# Tuning a nanobody against a Pseudomonas SMI1/KNR4 family protein

The starting design is a nanobody modelled against a largely helical face of an SMI1/KNR4 family protein from Pseudomonas. Every structure, gain, loss and tie described here is computed rather than measured.

Target sequence: MSREFFKSIAGEEFFCVGSDILGYSLEDLERIERLYDVRISGQLKSFLLEMGRSDGGLIGDSIIQLYRPSWRIRAHLLFQVDFFSQMQESGNYVFLNKPFVLAWISETQYYFVQTLLADDAIYHYDSNVESVVKTRWDICCFMKSLVSERVGDMKVGVVGNLLEI

Starting nanobody: EVQLVESGGGVVQPGRSLRLSCAASGFTLSDYKTHWVRQAPGKGLEWIGNIKDNGKENYNPSLKSLVTISRDDSTNTLYLQMNSLRAEDTAIYYCARRHKKDPDKHYWGKGTLVTVSS

A model of the two together, with the target as the first chain:
Amino acid sequence: MSREFFKSIAGEEFFCVGSDILGYSLEDLERIERLYDVRISGQLKSFLLEMGRSDGGLIGDSIIQLYRPSWRIRAHLLFQVDFFSQMQESGNYVFLNKPFVLAWISETQYYFVQTLLADDAIYHYDSNVESVVKTRWDICCFMKSLVSERVGDMKVGVVGNLLEI
Amino acid sequence: EVQLVESGGGVVQPGRSLRLSCAASGFTLSDYKTHWVRQAPGKGLEWIGNIKDNGKENYNPSLKSLVTISRDDSTNTLYLQMNSLRAEDTAIYYCARRHKKDPDKHYWGKGTLVTVSS
């Protein structure tokens, strides 16, 4: 089975980057669940298996922080727990159902899933106003929106790793 | 240069309490959010909690009743108080801080080993 999740979010003109796309193994996903205290299922599972390490330049690491090549386990963990503590501090406890941040824009806009809910819904936290909104997007639609909003040529893909020491 | 140095680890019997220290240098603890994290043998990293610049504490909900984080600004030292220790609390304990301006910079200590054993 090839990359059905990737194909659903990318246009046919991007299928040529298939060799630059990189995901995790099933064994890696079990390690991610333990390390980050999350539950991986549904579209999150498909995303991580097919393109969780690199999108081949489709969206990039300025938006999807999971792709940042200089971040190691410690940086990734510190980022996710710092988000968790920000949510506690701002009174947003009801959204802390094993959250996992997928995108971080302009250092103030956090897009996350609540992995215990297993509904693939994207939530948006804006640290400027300290509020959360359940968006209209699931993970697939969110990624499509990021692809459709890109401007300019495709960049060389970067490779991240949530498990690299 | 920013440094974080953990101490106070060692062998301790189940049911006892232990206080770990994290001595900070090169920055003032009350200007930053600082975390405690641990890693048990053969397991991933587990966040314990943090203390903010303003002194507010946040905890991993699963550990909240077992630990207390505090800070002594006069000695620039962060503390982790652990109570009712169990064998599963055996781990290397680290303190860690993010850089305020550079999201790619992170500061970690070398850790201090706690072994809970009879």
């Amino acid at each position: 089975m090839s990359r059905e999740f990737f194909k659903s979010i990318a246009g046919e003109e991007f299928f040529c980057v298939g060799s630059d796309i990189l995901g995790y193994s099933l064994e890696d996903l079990e390690r991610i669940e333990r390390l980050y205290d999350v539950r991986i299922s549904g579209q999150l599972k498909s995303f991580l298996l097919e393109m969780g390490r690199s999108d081949g330049g489709l969206i990039g690491d300025s938006i999807i922080q999971l792709y940042r090549p200089s971040w190691r386990i410690r940086a990734h963990l510190l980022f996710q727990v710092d988000f968790f503590s920000q949510m506690q501090e701002s009174g947003n406890y009801v959204f802390l159902n094993k959250p996992f941040v997928l995108a971080w824009i302009s250092e103030t806009q956090y897009y996350f899933v609540q992995t215990l809910l297993a509904d693939d819904a994207i939530y948006h936290y804006d640290s400027n106003v300290e509020s959360v909104v359940k968006t209209r997007w699931d993970i697939c639609c969110f990624m499509k929106s990021l692809v459709s909003e890109r401007v300019g040529d495709m960049k060389v893909g970067v490779v991240g790793n949530l498990l690299e020491i | 240069e920013v440094q974080l140095v953990e101490s106070g680890g060692g062998v301790v019997q189940p049911g006892r309490s232990l206080r770990l220290s994290c001595a900070a240098s090169g920055f003032t603890l009350s200007d930053y959010k600082t975390h405690w994290v641990r890693q048990a043998p053969g397991k991933g990293l587990e966040w314990i909690g943090n203390i903010k610049d303003n002194g507010k504490e946040n905890y991993n909900p699963s550990l909240k009743s077992l630990v207390t984080i505090s800070r002594d600004d006069s000695t620039n030292t962060l503390y982790l108080q652990m109570n009712s220790l169990r064998a599963e609390d055996t781990a290397i304990y680290y303190c860690a801080r993010r850089h305020k301006k550079d999201p790619d910079k992170h500061y970690w200590g070398k850790g201090t080993l706690v072994t809970v054993s009879s």

Numbering runs sequentially along each chain, not by an antibody scheme. The binder's CDR1 meets target Asp82, CDR2 reaches target Ser85, Gln88 and Glu89, and CDR3 covers the stretch from target Trp71 to Asp82. Framework residues Leu45, Trp47, Pro61 and Trp108 lie along the same face. Each step applies its swaps to the working design, the best one so far.

## Step 1: His106→Phe

The binder's His106, in CDR3, rests against target Ala75 and Leu78. With phenylalanine here, the binder is predicted to fall far short of the working design. No reliable pose emerges, but the site may disfavor a larger, wholly nonpolar ring.

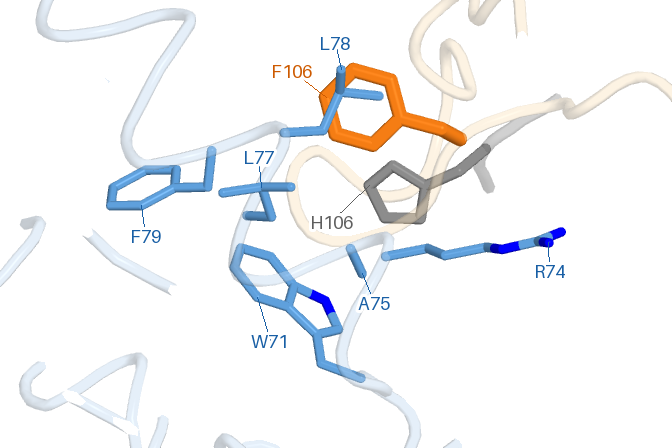
His106→Phe laid onto the earlier pose near target Ala75 and Leu78, with the old side chain gray, the new one orange and target residues blue. Each close-up shows one of several predicted models, with close polar atoms joined by dashes; the text goes by what most predictions agree on, which may be fewer bonds.

## Step 2: Asn50→Thr and Tyr59→Phe

In CDR2, Asn50 hydrogen-bonds to target Ser85, and Tyr59 makes a backbone hydrogen bond to target Gln88. When both swaps are introduced, the predicted complex is much weaker. Its geometry is uncertain. Threonine may be too short to reach Ser85, though neither swap is tested alone.

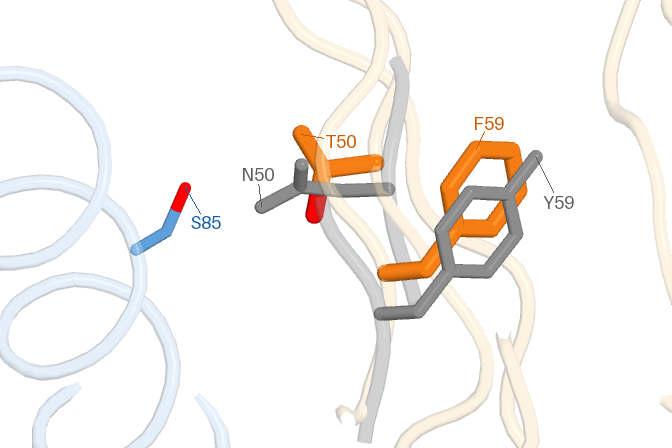
The Asn50→Thr and Tyr59→Phe variant near target Ser85.

## Step 3: Leu29→Ile and Lys33→Ile

In CDR1, Leu29 has no lasting target contact, while Lys33 forms a salt bridge with target Asp82 and a hydrogen bond to Ser85. Introduced into the working design, the pair produces a predicted loss in binding. The variant cannot be placed reliably. Isoleucine can make neither of lysine's polar contacts, which is a plausible cause.

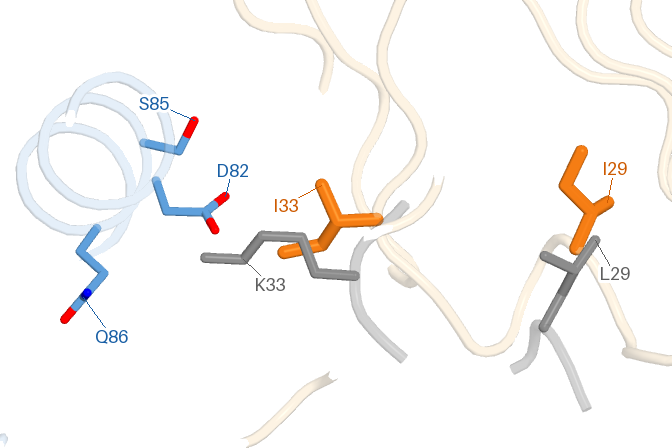
The Leu29→Ile and Lys33→Ile variant near target Asp82, Ser85 and Gln86.

## Step 4: Leu29→Ile, Lys33→Ile and Lys100→Pro

The same pair now comes with a swap at CDR3's Lys100, which has no regular partner on the target. This variant shows a large drop in predicted affinity, and its pose is unresolved. Proline restricts the backbone and may add a distorted loop to the missing salt bridge.

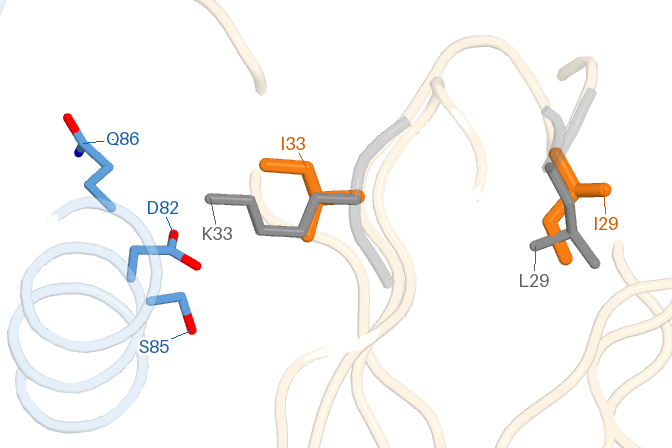
Leu29→Ile and Lys33→Ile in the triple variant, near target Asp82 and Ser85.

## Step 5: His35→Pro and Arg98→Gly

His35 in CDR1 and Arg98 in CDR3 both press against target Leu78 and Asp82, and Arg98 also pairs with Asp82's charge. If these swaps were made, binding would be expected to suffer badly. No clear pose results. Glycine removes both bulk and charge, and proline may disturb the strand, so either could be responsible.

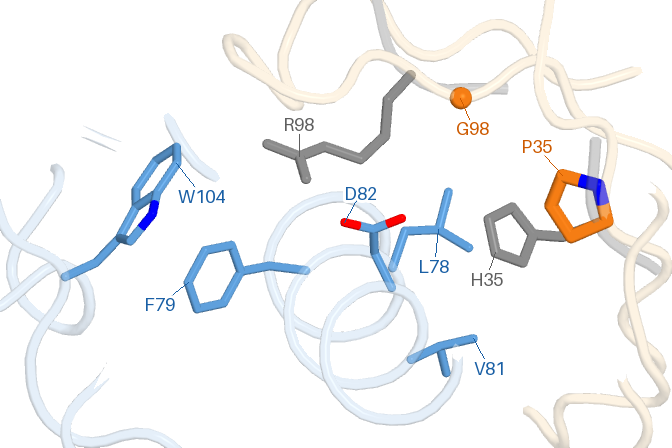
His35→Pro and Arg98→Gly near target Leu78, Phe79 and Asp82.

## Step 6: Asp104→Gly

Asp104 in CDR3 hydrogen-bonds to target Trp71. As a result of the swap, predicted affinity falls. The placement is unreliable, but glycine probably gives up that bond and loosens the loop.

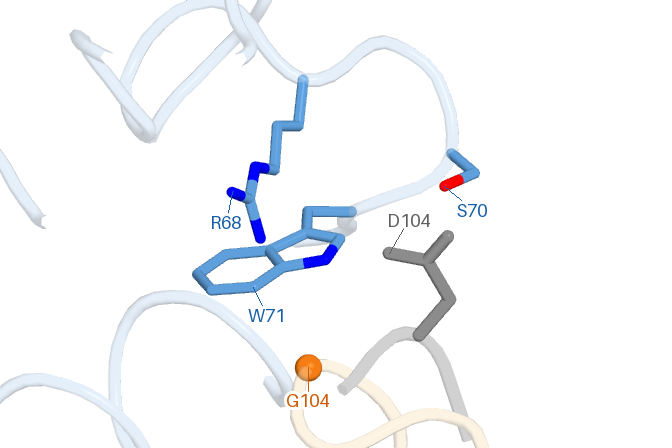
Asp104→Gly near target Arg68, Ser70 and Trp71.

## Step 7: Lys105→Ala and His106→Tyr

In CDR3, Lys105 makes no consistent contact, while His106 lies on target Ala75 and Leu78. As long as both swaps are included, the binder is predicted to trail the working design by a wide margin. It finds no settled pose. The parallel with phenylalanine suggests that a larger ring fits poorly at 106, although alanine may contribute.

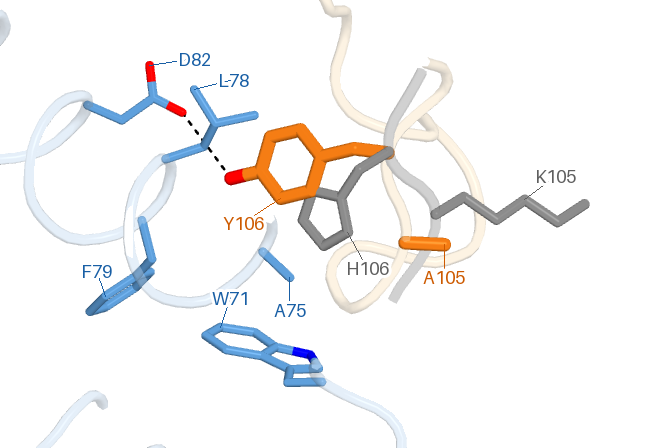
Lys105→Ala and His106→Tyr near target Trp71, Ala75 and Leu78.

## Step 8: Lys33→Val and Tyr59→Val

The binder's Lys33 engages target Asp82 and Ser85, and its Tyr59 has the backbone bond to target Gln88. When both become valine, the modelled complex is far weaker and poorly defined. Like isoleucine, valine offers Asp82 no charge partner, which may explain part of the loss.

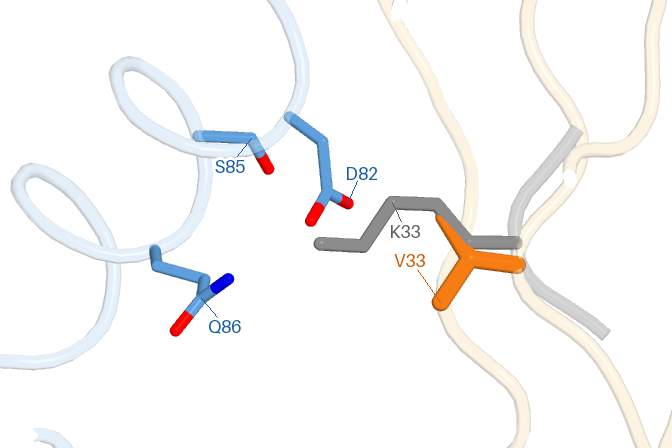
Lys33→Val near target Asp82, Ser85 and Gln86.

## Step 9: Tyr59→Asp and Arg98→Lys

These swaps replace the binder residues that link to target Gln88 and reach across Leu78 to Asp82. Introduced together, they produce a large computed loss in binding, with no dependable pose. Lysine keeps the charge, so arginine's shape may matter, or the new acid at 59 may be unwelcome.

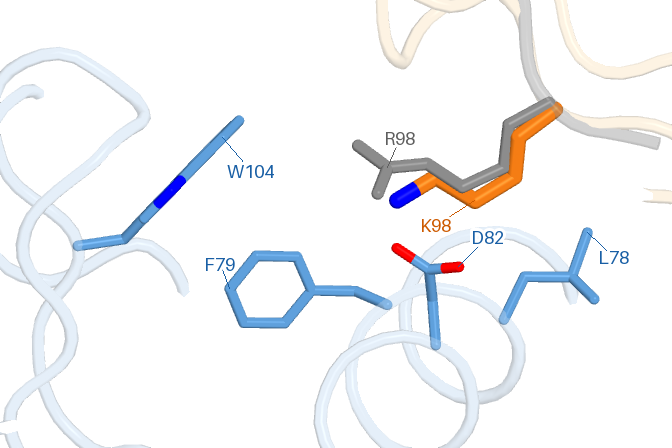
Arg98→Lys near target Leu78, Phe79 and Asp82.

## Step 10: Tyr59→Asn

Here the binder's Tyr59, with its backbone bond to target Gln88, changes alone. Predicted affinity is about level, and the working design keeps tyrosine. Asn59 only grazes Gln88, suggesting that neither the ring nor that bond is essential.

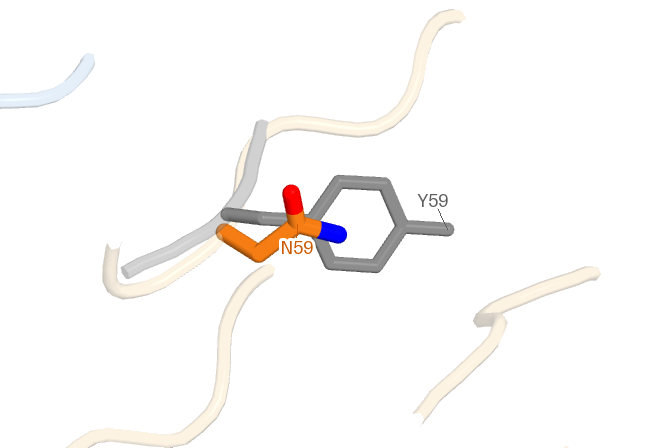
Tyr59→Asn, with no target residue close enough to be drawn.

## Step 11: Lys33→His and Arg98→Leu

The binder's Lys33 and Arg98 both form salt bridges with target Asp82. If both were replaced this way, binding is predicted to be severely compromised. The pose is uncertain, but leucine and a mostly neutral histidine would probably leave Asp82's charge uncompensated.

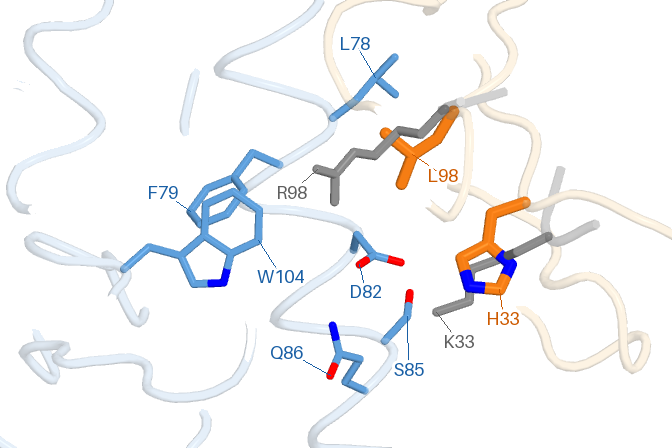
Lys33→His and Arg98→Leu near target Leu78, Asp82 and Ser85.

## Step 12: His106→Asp

The CDR3 histidine lying on target Ala75 and Leu78 becomes a short acid. As a result, predicted affinity rises, and this variant becomes the working design.

Asp106 still touches Leu78, and the binder's Trp108 now reaches it too. Meanwhile, binder Lys33 loses its bond to target Ser85, and Arg98 its packing against target Asp82. The smaller side chain may let the binder settle around Leu78, and its charge may suit nearby target Arg74, although no salt bridge appears there.

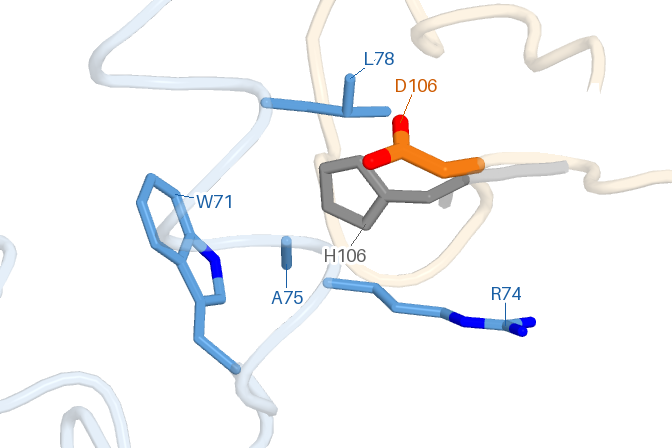
His106→Asp near target Arg74, Ala75 and Leu78.

## Step 13: Asn50→Thr and Asp106→Ser

The binder's Asn50 bonds to target Ser85, and its newly adopted Asp106 touches target Leu78. With both swaps included, the binder is expected to do far worse than the working design. No trustworthy pose is found. Thr50 also features in the loss at step 2, making it a suspect, but removing the charge at 106 may matter too.

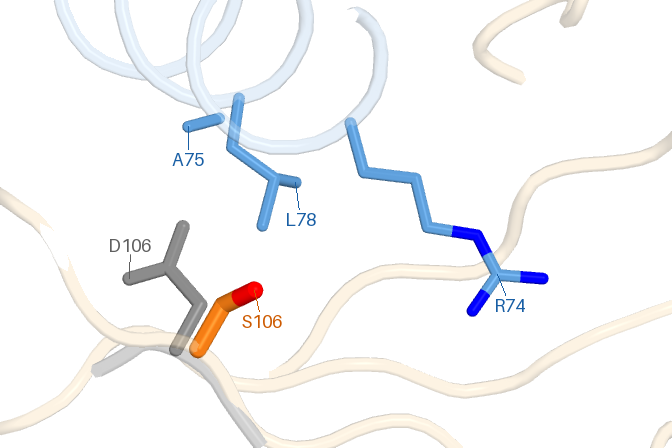
Asp106→Ser near target Arg74, Ala75 and Leu78.

## Step 14: Asn50→His

This swap isolates the binder's Asn50, the partner of target Ser85. When histidine is introduced, the predicted complex is much weaker and has no clear geometry. Together with the threonine variants, this suggests that the site needs the particular reach and shape of asparagine's amide.

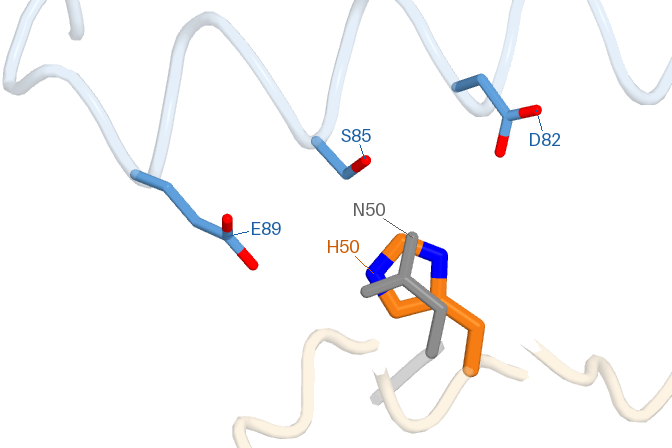
Asn50→His near target Asp82, Ser85 and Glu89.

## Step 15: Lys33→His, Tyr59→Asn and Arg98→Glu

In the working design, Lys33 now pairs with target Asp82 and Glu89, Tyr59 bonds to target Gln88, and Arg98 lies on target Leu78 and Phe79. Introduced here, the three swaps produce a predicted loss in binding.

Asn59 keeps the backbone bond, but His33 only brushes Asp82, and Glu98 puts a negative charge against it. The binder's Lys52 gains a salt bridge to Asp82, and its Pro103 meets target Ala75. These gains apparently cannot offset the repulsion and the loss of Lys33's bridges.

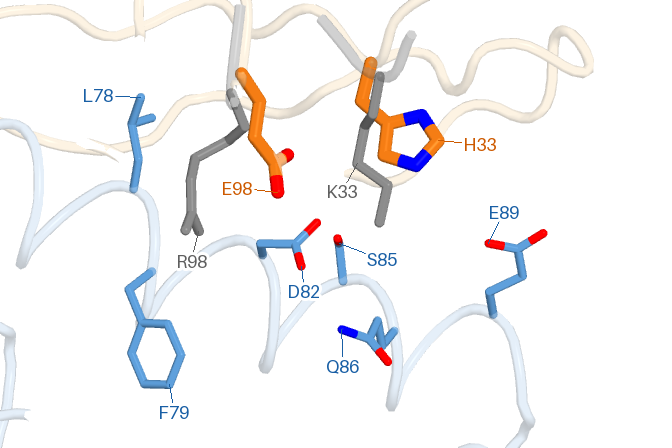
Lys33→His and Arg98→Glu near target Leu78, Asp82 and Glu89.

## Step 16: Lys52→Arg and Lys101→Asn

Lys52 in CDR2 lies against target Glu89 in a salt bridge, while Lys101 in CDR3 has no persistent contact. The variant gains predicted affinity, and both swaps are carried forward.

Arg52 keeps the same contacts, Asn101 still has no steady partner, and binder Arg98 regains its salt bridge to target Asp82. Arginine's broad guanidinium group may hold Glu89 better, but the effects of the two swaps cannot be separated.

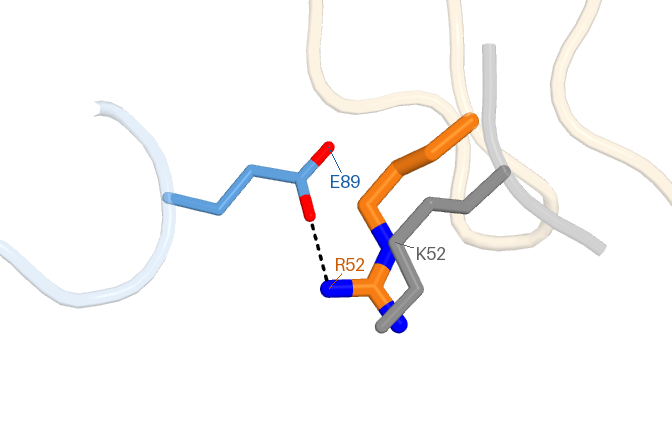
Lys52→Arg near target Glu89.

## Step 17: Lys56→Asn, Asn58→His and Lys105→Thr

In CDR2, Lys56 touches target Glu89, while Asn58 hydrogen-bonds to it and also rests on target Ser85 and Gln88. Lys105 in CDR3 has no stable contact. If all three swaps were made, binding would be expected to improve, so they join the working design.

Asn56 adds a hydrogen bond to Glu89, His58 preserves its predecessor's contacts, and Thr105 gains none. The added bond is a plausible contributor, though no swap is isolated.

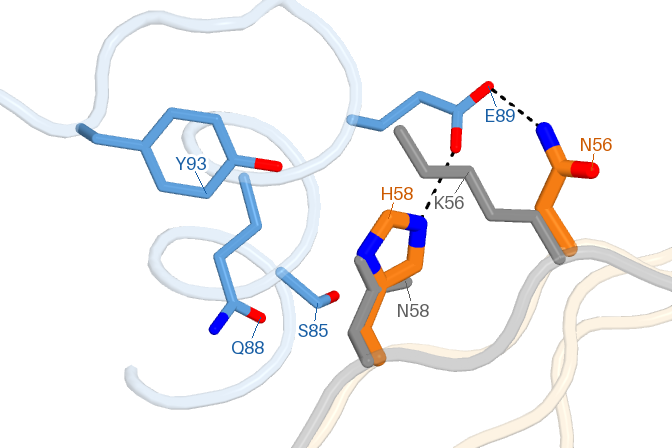
Lys56→Asn and Asn58→His near target Ser85, Gln88 and Glu89.

## Step 18: Arg98→Val and Asp106→Leu

The binder's Arg98 spans target Leu78 and Phe79 and pairs with Asp82. Its Asp106 touches Leu78 and now hydrogen-bonds to the backbone of target Ala75. As a result of these swaps, predicted affinity drops sharply, and they are discarded. The pose is unresolved, but purely hydrophobic side chains can supply neither polar contact, which likely explains the loss.

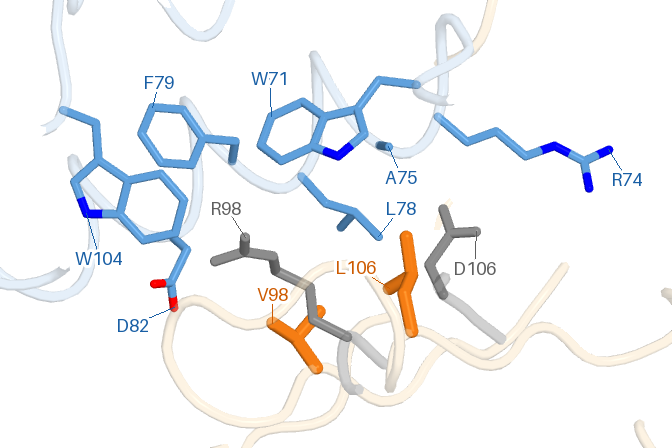
Arg98→Val and Asp106→Leu near target Ala75, Leu78 and Asp82.

## The final design

The best design comes from step 17 and carries Lys52→Arg, Lys56→Asn, Asn58→His, Lys101→Asn, Lys105→Thr and His106→Asp. It is predicted to bind far better than the start, with a confidently modelled interface.

Final sequence: EVQLVESGGGVVQPGRSLRLSCAASGFTLSDYKTHWVRQAPGKGLEWIGNIRDNGNEHYNPSLKSLVTISRDDSTNTLYLQMNSLRAEDTAIYYCARRHKNDPDTDYWGKGTLVTVSS

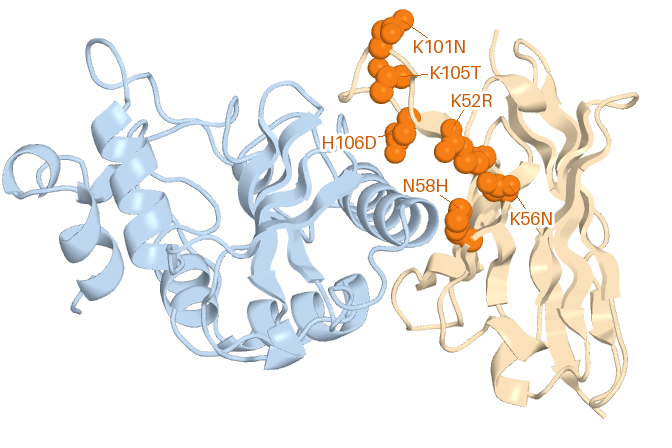
The final complex, with the target pale blue, the binder pale orange and the side chains that differ from the start as orange spheres.

## What this target wants from a binder

The predictions favor positive charge around target Asp82, supplied by binder Lys33 and Arg98 and supported by a hydrogen bond from His35. They favor asparagine at binder position 50 for target Ser85, and a cation with hydrogen-bonding neighbors for target Glu89, here Arg52, Asn56 and His58.

In CDR3, they favor short acids: Asp104 for target Ser70 and Trp71, and Asp106 beside target Ala75 and Leu78. His106→Asp is the only predicted gain traced to a single swap. Framework residues Leu45, Trp47, Pro61 and Trp108 cover the helix's hydrophobic surface, though no step tests them. Binder position 59 tolerates asparagine, and positions 101 and 105 make no steady contact.

The predictions argue against larger aromatic rings at binder position 106, histidine at 50 and glycine at 104. On the less direct evidence of combined swaps, they also discourage threonine at 50, proline at 35 or 100, and removing or reversing the positive charges that face target Asp82.